Mutations in a minibinder modelled against a Leviviricetes coat protein

A lone phenylalanine is the only aromatic residue at the binding site on this Leviviricetes coat protein. It lies on a surface built mostly of strands, among threonines, glutamines and scattered charges. Every structure and outcome here is computed, and none has been measured.

Target sequence: MFTDPQSVTRNSVAISLAKTKVGDLNSFYQSADGNYTLTISHQETNSQRVRTLVKLTERKVVTDPLSTANDYDTCQFQMTIDRPLVGWSATEIGYMVTALTGLVNGTGVVAKLYGEES

Starting binder, a 94-residue helical minibinder: SKSLLEQALELFDEFVEELIREEPGLRRAIEKIGRKYRAQIEAAGNDSDDIYFILIQAASDLMAAGANLPVLVRLFEKLLRKFKRIVKEAKAQQ

Here is the predicted structure of the unmutated complex.
């Protein structure tokens, strides 16, 4: 069971995210200032798969350099896990999570992604 | 007769219009997000599993854009109930 609130730490600052449930398999969490949103959602498909979404969104005011207008914009980081109902244990899913996040967290990797390298 | 895709697009359009009526100050953001996800629903065709996933993504983006949470949840739950009903009806006719 995911607890209420959830917390993410951004640049050494813990951000508390209060829970709102939508149906049985979906929860949205949001910071008090509305600038951080976490979505945890599961879908059991017609073809005996489970699709899981974990999505973290940051909202901030961005100034248009041409018009000087200020408006909110977002940056999102998400993970989608698409698995059959049987065949992968939770432990095996955990190995894949570690593998992908370990790659992305490697030295210099985010800079390469920002520079659109593949 | 209307396809599952046509009915889903109508429900999504209704949801977007209702949200704009409740959140007129966010009209531009809601329309932008609506166009993005409407295009994705169109591309999903009659795949109800893909459409459902897209609807969740749309709700997530709308919350992140600043939509009033109680309003968004109420309208989105209504959308999901209607969507599940049309999916069930479409399966019963096959």
């Amino acid at each position: 069971m995911f607890t209420d609130p959830q917390s993410v730490t951004r640049n050494s600052v813990a951000i508390s995210l209060a829970k709102t449930k939508v149906g049985d398999l979906n929860s949205f969490y949001q910071s008090a200032d509305g600038n951080y949103t976490l979505t945890i959602s599961h879908q059991e498909t017609n073809s005996q798969r489970v699709r899981t979404l974990v999505k973290l969104t940051e909202r901030k005011v961005v100034t248009d350099p041409l018009s000087t207008a200020n408006d909110y914009d977002t940056c999102q980081f998400q993970m989608t896990i698409d698995r059959p109902l049987v065949g992968w244990s939770a432990t095996e899913i955990g190995y894949m999570v570690t593998a992908l996040t370990g790659l992305v967290n490697g030295t210099g990797v985010v800079a390469k992604l920002y520079g659109e390298e593949s | 007769s209307k396809s599952l895709l046509e009915q889903a697009l109508e429900l999504f359009d209704e949801f977007v219009e209702e949200l704009i009526r409740e959140e007129p100050g966010l009209r531009r953001a809601i329309e932008k997000i609506g166009r993005k996800y409407r295009a994705q629903i169109e591309a999903a065709g009659n795949d109800s599993d893909d459409i459902y996933f897209i609807l969740i993504q749309a709700a997530s983006d709308l919350m992140a854009a600043g939509a009033n949470l109680p309003v968004l949840v109420r309208l989105f739950e209504k959308l999901l109930r209607k969507f599940k009903r049309i999916v069930k009806e479409a399966k019963a006719q096959q």

The binder rests its third helix on the strands, flanked by the second and fourth. Each trial mutates the parent, the best design so far, and its mutations are kept only if the variant ranks higher. Mutated residues always belong to the binder.

The first trial puts tryptophan in place of Phe53, which packs on target Leu53, and glutamate in place of Gln57, which hydrogen-bonds to target Lys55. Histidine replaces the noncontacting Phe83. The modelled interaction is essentially unchanged. Trp53 spreads over target Arg51, Thr52, Leu53 and Thr80, while Glu57 only grazes Lys55, so a gain and a loss may cancel.

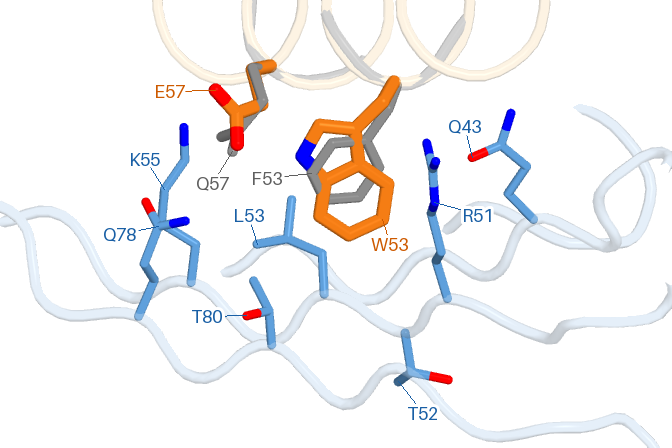
Trp53 and Glu57 near target Arg51, Leu53 and Lys55, with old side chains gray, new ones orange and target residues blue. Throughout, dashed lines are the polar contacts of just the one model drawn; only those that persist from model to model count as bonds in the text.

The second trial has tyrosine in place of Asp50, the salt-bridge partner of target Arg51, and asparagine in place of Phe53, which lies on target Leu53. The variant ranks lower. It has no reliable pose, but losing a charge pair and a hydrophobic contact together is a plausible cause.

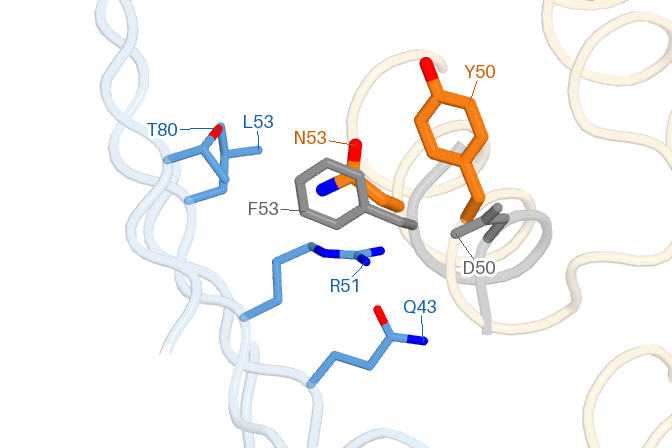
Tyr50 and Asn53 with target Arg51 and Leu53.

Next come tryptophan in place of Ser60, which packs against and hydrogen-bonds to target Thr39, and glutamate in place of Ala64, which rests on target Thr57. The calculation strongly disfavors the pair. No dependable pose emerges, perhaps because the helix runs too close to the strands here for larger side chains.

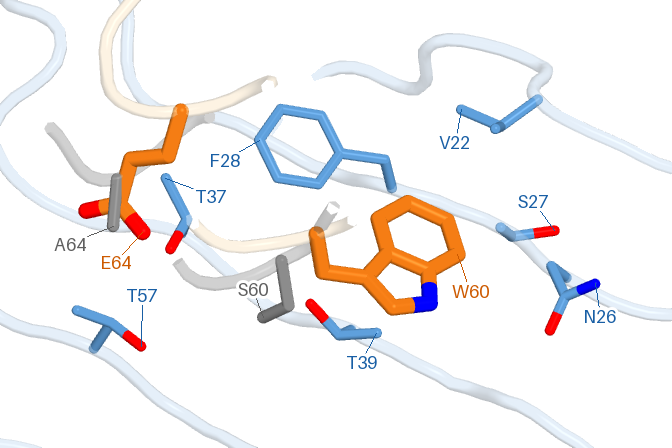
Trp60 and Glu64 with target Phe28, Thr39 and Thr57.

The fourth trial combines aspartate in place of Ser48, hydrogen-bonded to target Asn46, with tryptophan in place of Phe53, packed on target Leu53. The modelled interaction gets stronger, and this becomes the parent. Asp48 keeps the hydrogen bond, Trp53 covers target Arg51, Thr52, Leu53 and Thr80, and binder Asp49 gains a backbone hydrogen bond with Arg51. The broader ring probably helps, although neither mutation is tested alone.

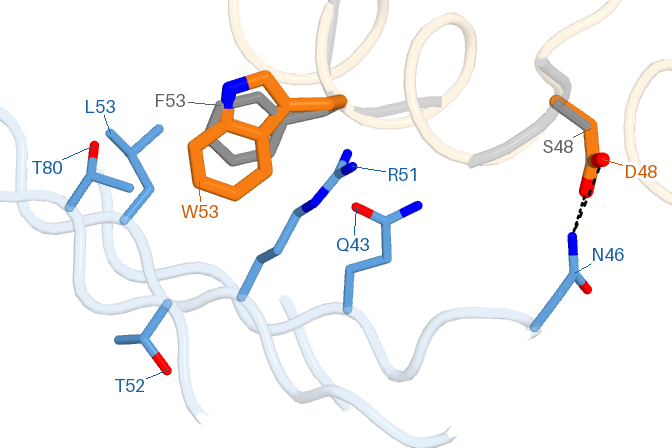
Asp48 and Trp53 with target Asn46, Arg51, Leu53 and Thr80.

Binder Asp49 now hydrogen-bonds with target Gln43, Asn46 and Arg51 and packs on Thr45. The fifth trial puts valine in its place, with methionine in place of Phe76, which packs on target Val22. The variant scores far below the parent and cannot be placed with confidence. Valine's side chain makes no hydrogen bonds, which may undo this polar cluster.

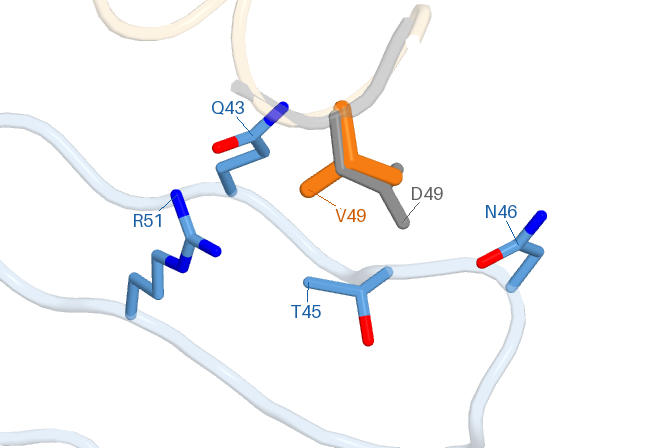
Valine at position 49 with target Gln43, Thr45, Asn46 and Arg51.

The sixth trial has asparagine in place of Asp48 and glutamine in place of Asp49, both partners of target Asn46. Phenylalanine replaces Gln57, which hydrogen-bonds to target Lys55 and Gln78. The set is computed to be highly unfavorable, and its pose is uncertain. Removing negative charge near target Arg51 could be responsible, as could setting a nonpolar ring among polar partners.

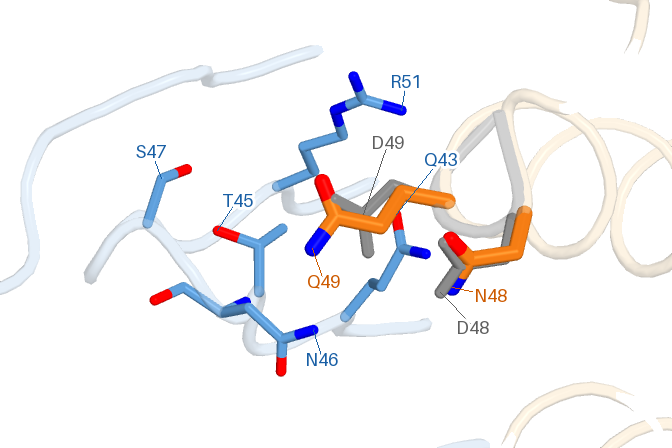
Asn48 and Gln49 with target Gln43, Asn46 and Arg51.

In the seventh trial, isoleucine stands in place of both Trp53, which covers the patch around target Leu53, and Leu80, which brushes target Val22. The modelled interaction gets weaker. Ile53 only skims target Gln43, Ile80 has no lasting contact, and binder Asp49 loses its bond to Arg51. A short, branched side chain seems unable to span the patch as a flat ring does.

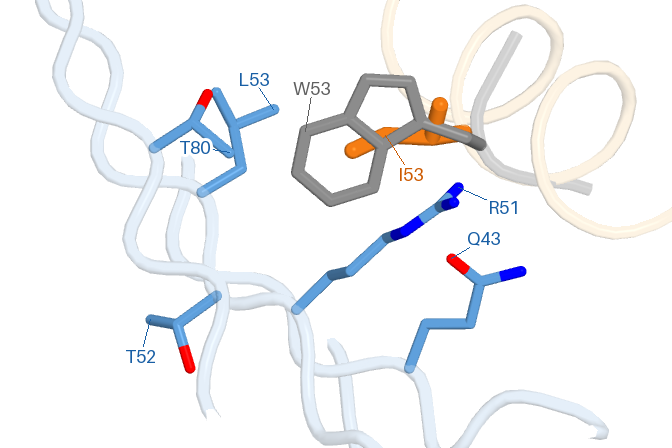
Isoleucine at position 53 with target Gln43, Arg51, Leu53 and Thr80.

The eighth trial places threonine at Tyr52, which hydrogen-bonds to target Asn26 and packs on Gln43. It also puts asparagine in place of Asp61, which forms a salt bridge with target Lys55 and a hydrogen bond with Gln76. The result ranks lower. Thr52 still touches Gln43 but misses Asn26, while Asn61 holds both partners by hydrogen bonds alone. Lost reach, lost charge or both may explain the decline.

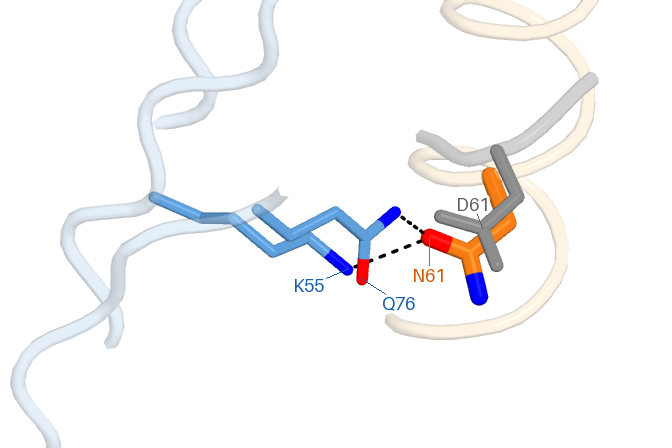
Asparagine at position 61 with target Lys55 and Gln76.

The ninth trial introduces lysine in place of Asp49, in the polar cluster around target Asn46, and arginine in place of Met63, which packs on target Phe28, Gln30 and Thr37. This variant is heavily disfavored by the calculation and has no settled pose. Lysine may clash electrostatically with target Arg51, and arginine is probably a poorer cover for Phe28.

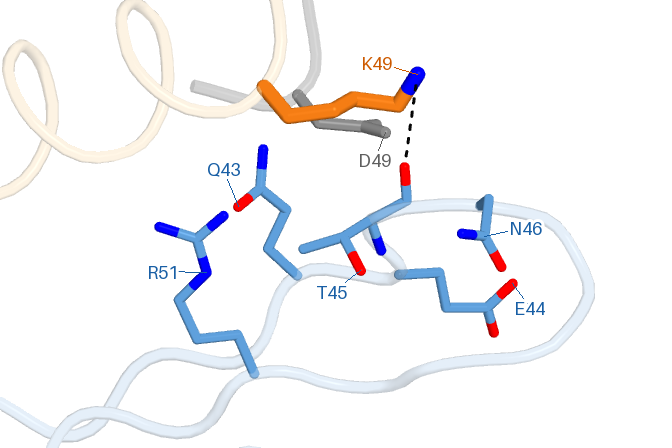
Lysine at position 49 with target Gln43, Asn46 and Arg51.

Binder Val73 and Phe76, on the fourth helix, both pack on target Val22, and the tenth trial puts isoleucine in place of each. The variant ranks level with the parent, which stays. Ile73 extends to target Thr20 while Ile76 nearly leaves Val22, suggesting an even trade of hydrophobic contact.

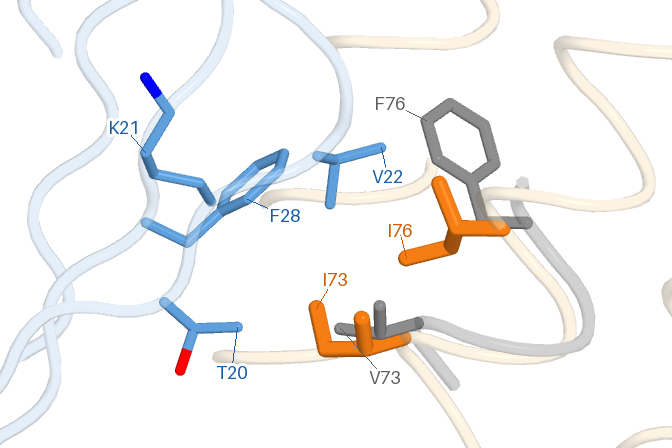
Ile73 and Ile76 with target Thr20, Val22 and Phe28.

The eleventh trial has methionine in place of Ala59 and arginine in place of the loop residue Gly66, which lightly touch target Phe28 and Arg59, respectively. The computed interaction hardly changes. Met59 packs on Phe28, and Arg66 hydrogen-bonds to the backbone of target Asp33 and packs on Gly34. The gains may be offset by like charge beside Arg59 and by lost contacts with target Gln78 and Thr39.

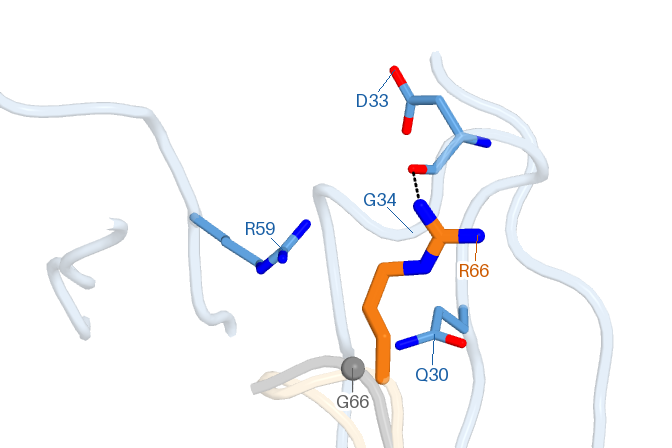
Arginine at position 66 with target Asp33, Gly34 and Arg59.

The twelfth trial pairs methionine in place of Arg28, the salt-bridge partner of target Asp71, with lysine in place of Asp49, beside target Asn46. It scores below the parent. Met28 makes no stable contact. Lys49 keeps target Gln43 and Thr45 and reaches the Glu44 backbone, but it gives up Asn46 and Arg51, and binder Asp48 and Lys91 also release Asn46. Lysine can thus be accommodated, apparently at the cost of that network, which hints that Arg63 contributed to the larger drop in the ninth trial.

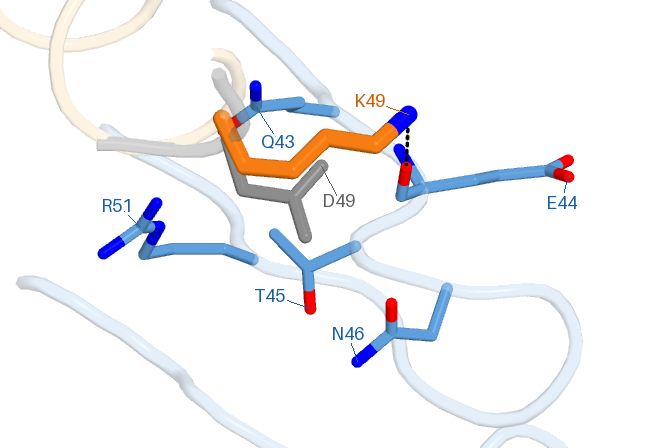
Lysine at position 49 with target Gln43, Glu44, Thr45 and Asn46.

In the thirteenth trial, phenylalanine replaces Tyr52, hydrogen-bonded to target Asn26, and valine replaces Trp53, spread around target Leu53. Glutamate stands in place of Phe76, on target Val22. The modelled interaction gets much weaker, with no trustworthy pose. A missing hydroxyl, a missing ring and a charge against a nonpolar residue could each contribute.

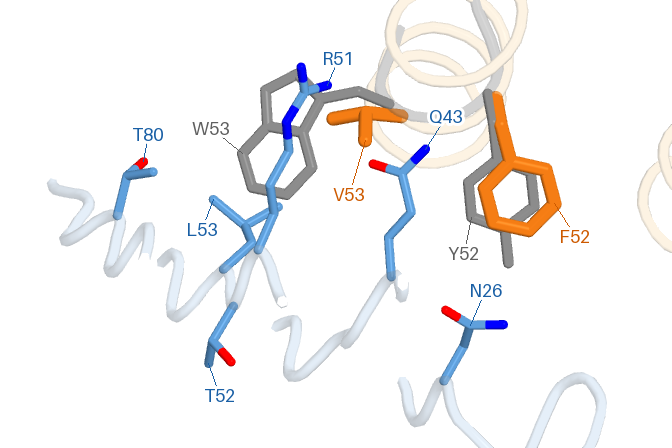
Phe52 and Val53, laid onto the parent's pose, with target Asn26, Arg51 and Leu53.

The fourteenth trial puts glutamate in place of Asp61, paired with target Lys55 and Gln76, and lysine in place of Ala64, against target Thr57. The variant ranks far lower and its placement is unresolved. Since glutamate preserves the charge, size is the likelier problem, and this agrees with the earlier variant that enlarged position 64.

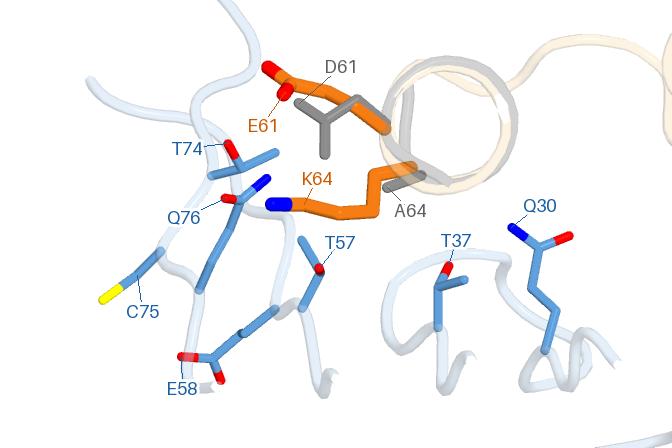
Glu61 and Lys64, laid onto the parent's pose, with target Thr37, Thr57 and Gln76.

The fifteenth trial has asparagine in place of Ile54 and, in the loop after the third helix, proline in place of Ala67 and tyrosine in place of Asn68. None of the old residues touches the target consistently. The calculation favors the set, and it is carried forward. Tyr68 makes a backbone hydrogen bond with target Gln30, Pro67 lies lightly against the Asp33 and Gly34 loop, and Asn54 stays out of contact. Binder Ala64 and Ala65 also gain target Thr37 and Arg59, respectively, so a better-seated loop is a reasonable inference.

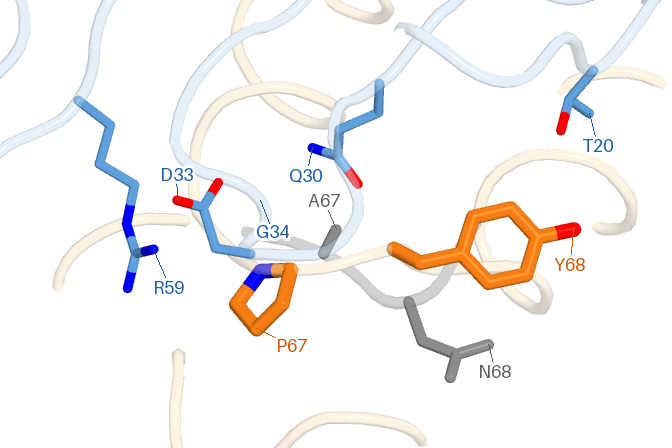
Pro67 and Tyr68 with target Thr20, Gln30 and Gly34, the old binder laid onto the new pose.

The sixteenth trial puts lysine in place of the noncontacting Gln40 and glycine in place of Ala59, which by now packs on target Phe28. The variant scores above the parent and succeeds it. Lys40 stays clear of the target and Gly59 scarcely meets Phe28, but binder Phe76 now packs on that ring, while Met63 leaves target Thr37. Removing the methyl group may let the aromatic rings meet, although the contacts do not establish the cause.

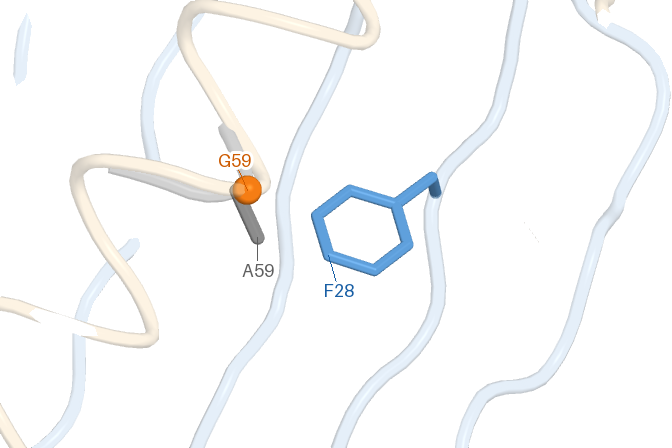
Glycine at position 59 with target Phe28.

In the seventeenth trial, glutamate stands in place of Ala39 and aspartate in place of Leu69, neither of which holds a contact in the parent. The pair is computed to be favorable and is retained. Neither new residue engages the target, so contacts do not account for the gain.

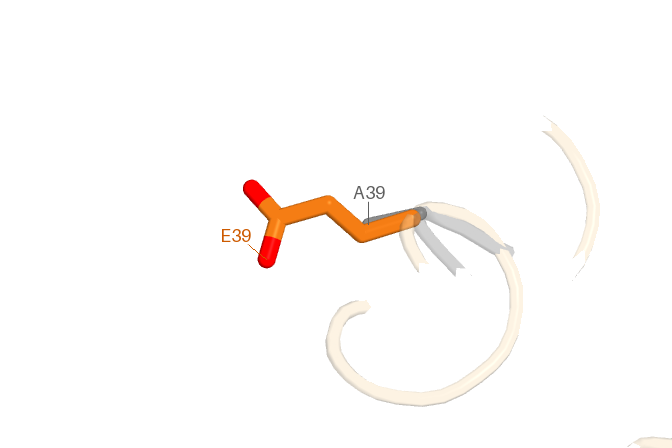
Glutamate at position 39, with no target residue near enough to draw.

The eighteenth trial has glutamate in place of Arg28, salt-bridged to target Asp71, and lysine in place of Leu80, which grazes target Val22 and Asn26. It scores far below the parent. Glu28 sets like charge beside Asp71, and Lys80 hydrogen-bonds to Asn26 while binder Tyr52 loses that bond. Repulsion and competition for Asn26 are both plausible causes.

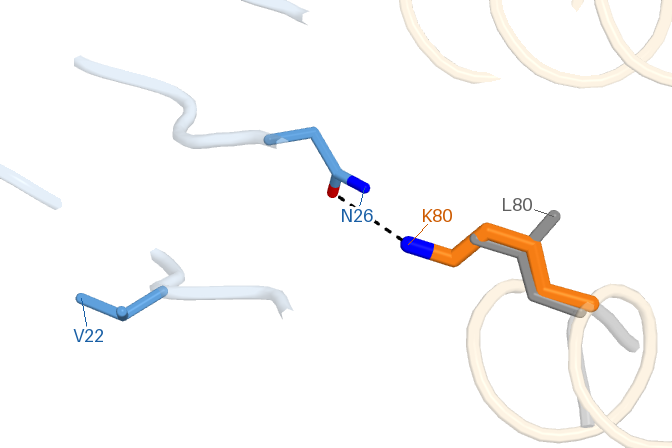
Lysine at position 80 with target Val22 and Asn26.

The nineteenth trial puts glycine in place of Asp49, within the cluster at target Asn46, and arginine in place of Tyr52, which contacts target Asn26 and Gln43. The modelled interaction weakens sharply, leaving no credible pose. Glycine removes the hydrogen-bonding side chain and may loosen the helix, while arginine may not reproduce the fit of the tyrosine.

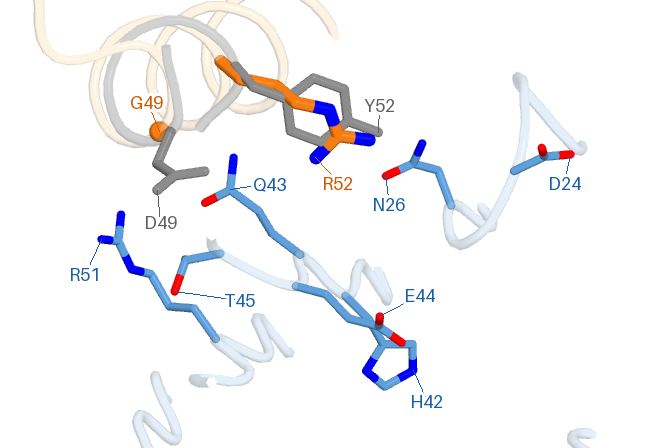
Gly49 and Arg52 with target Asn26, Gln43, Thr45 and Arg51.

The best design comes from the seventeenth trial and carries Glu39, Lys40, Asp48, Trp53, Asn54, Gly59, Pro67, Tyr68 and Asp69. It ranks far above the start, and its interface is predicted with confidence.

Final binder: SKSLLEQALELFDEFVEELIREEPGLRRAIEKIGRKYREKIEAAGNDDDDIYWNLIQAGSDLMAAGPYDPVLVRLFEKLLRKFKRIVKEAKAQQ

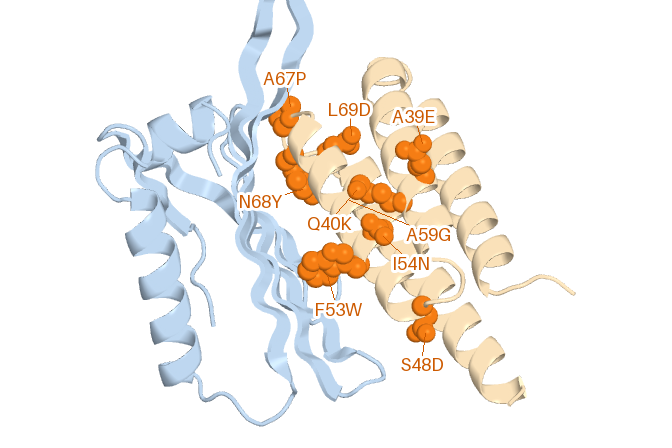
The final complex, with the target pale blue, the binder pale orange and side chains that differ from the start as orange spheres.

Because mutations always come in groups, the preferences of single positions remain inferences. The predictions favor a third helix with aspartates at 48 and 49 for target Asn46, and at 50 and 61 for target Arg51 and Lys55. They favor tyrosine at 52 to reach target Asn26, a broad aromatic ring at 53 over target Leu53, and glutamine at 57 for target Lys55 and Gln78. Small residues suit positions 60 and 64, where the helix meets target Thr39 and Thr57.

Around this helix, the favored design sets nonpolar Met63 and Phe76 on target Phe28, with glycine at 59, although methionine there is tolerated in an earlier parent. Nonpolar residues at 73 and 76 cover target Thr20 and Val22, the Pro67 and Tyr68 loop lies along target Gln30 and Gly34, and binder Arg28 pairs with target Asp71. The calculation disfavors variants that replace Asp49 or Tyr52, shrink position 53, enlarge 60 or 64, put charge at 63 or 76, or remove the positive charge facing target Asp71.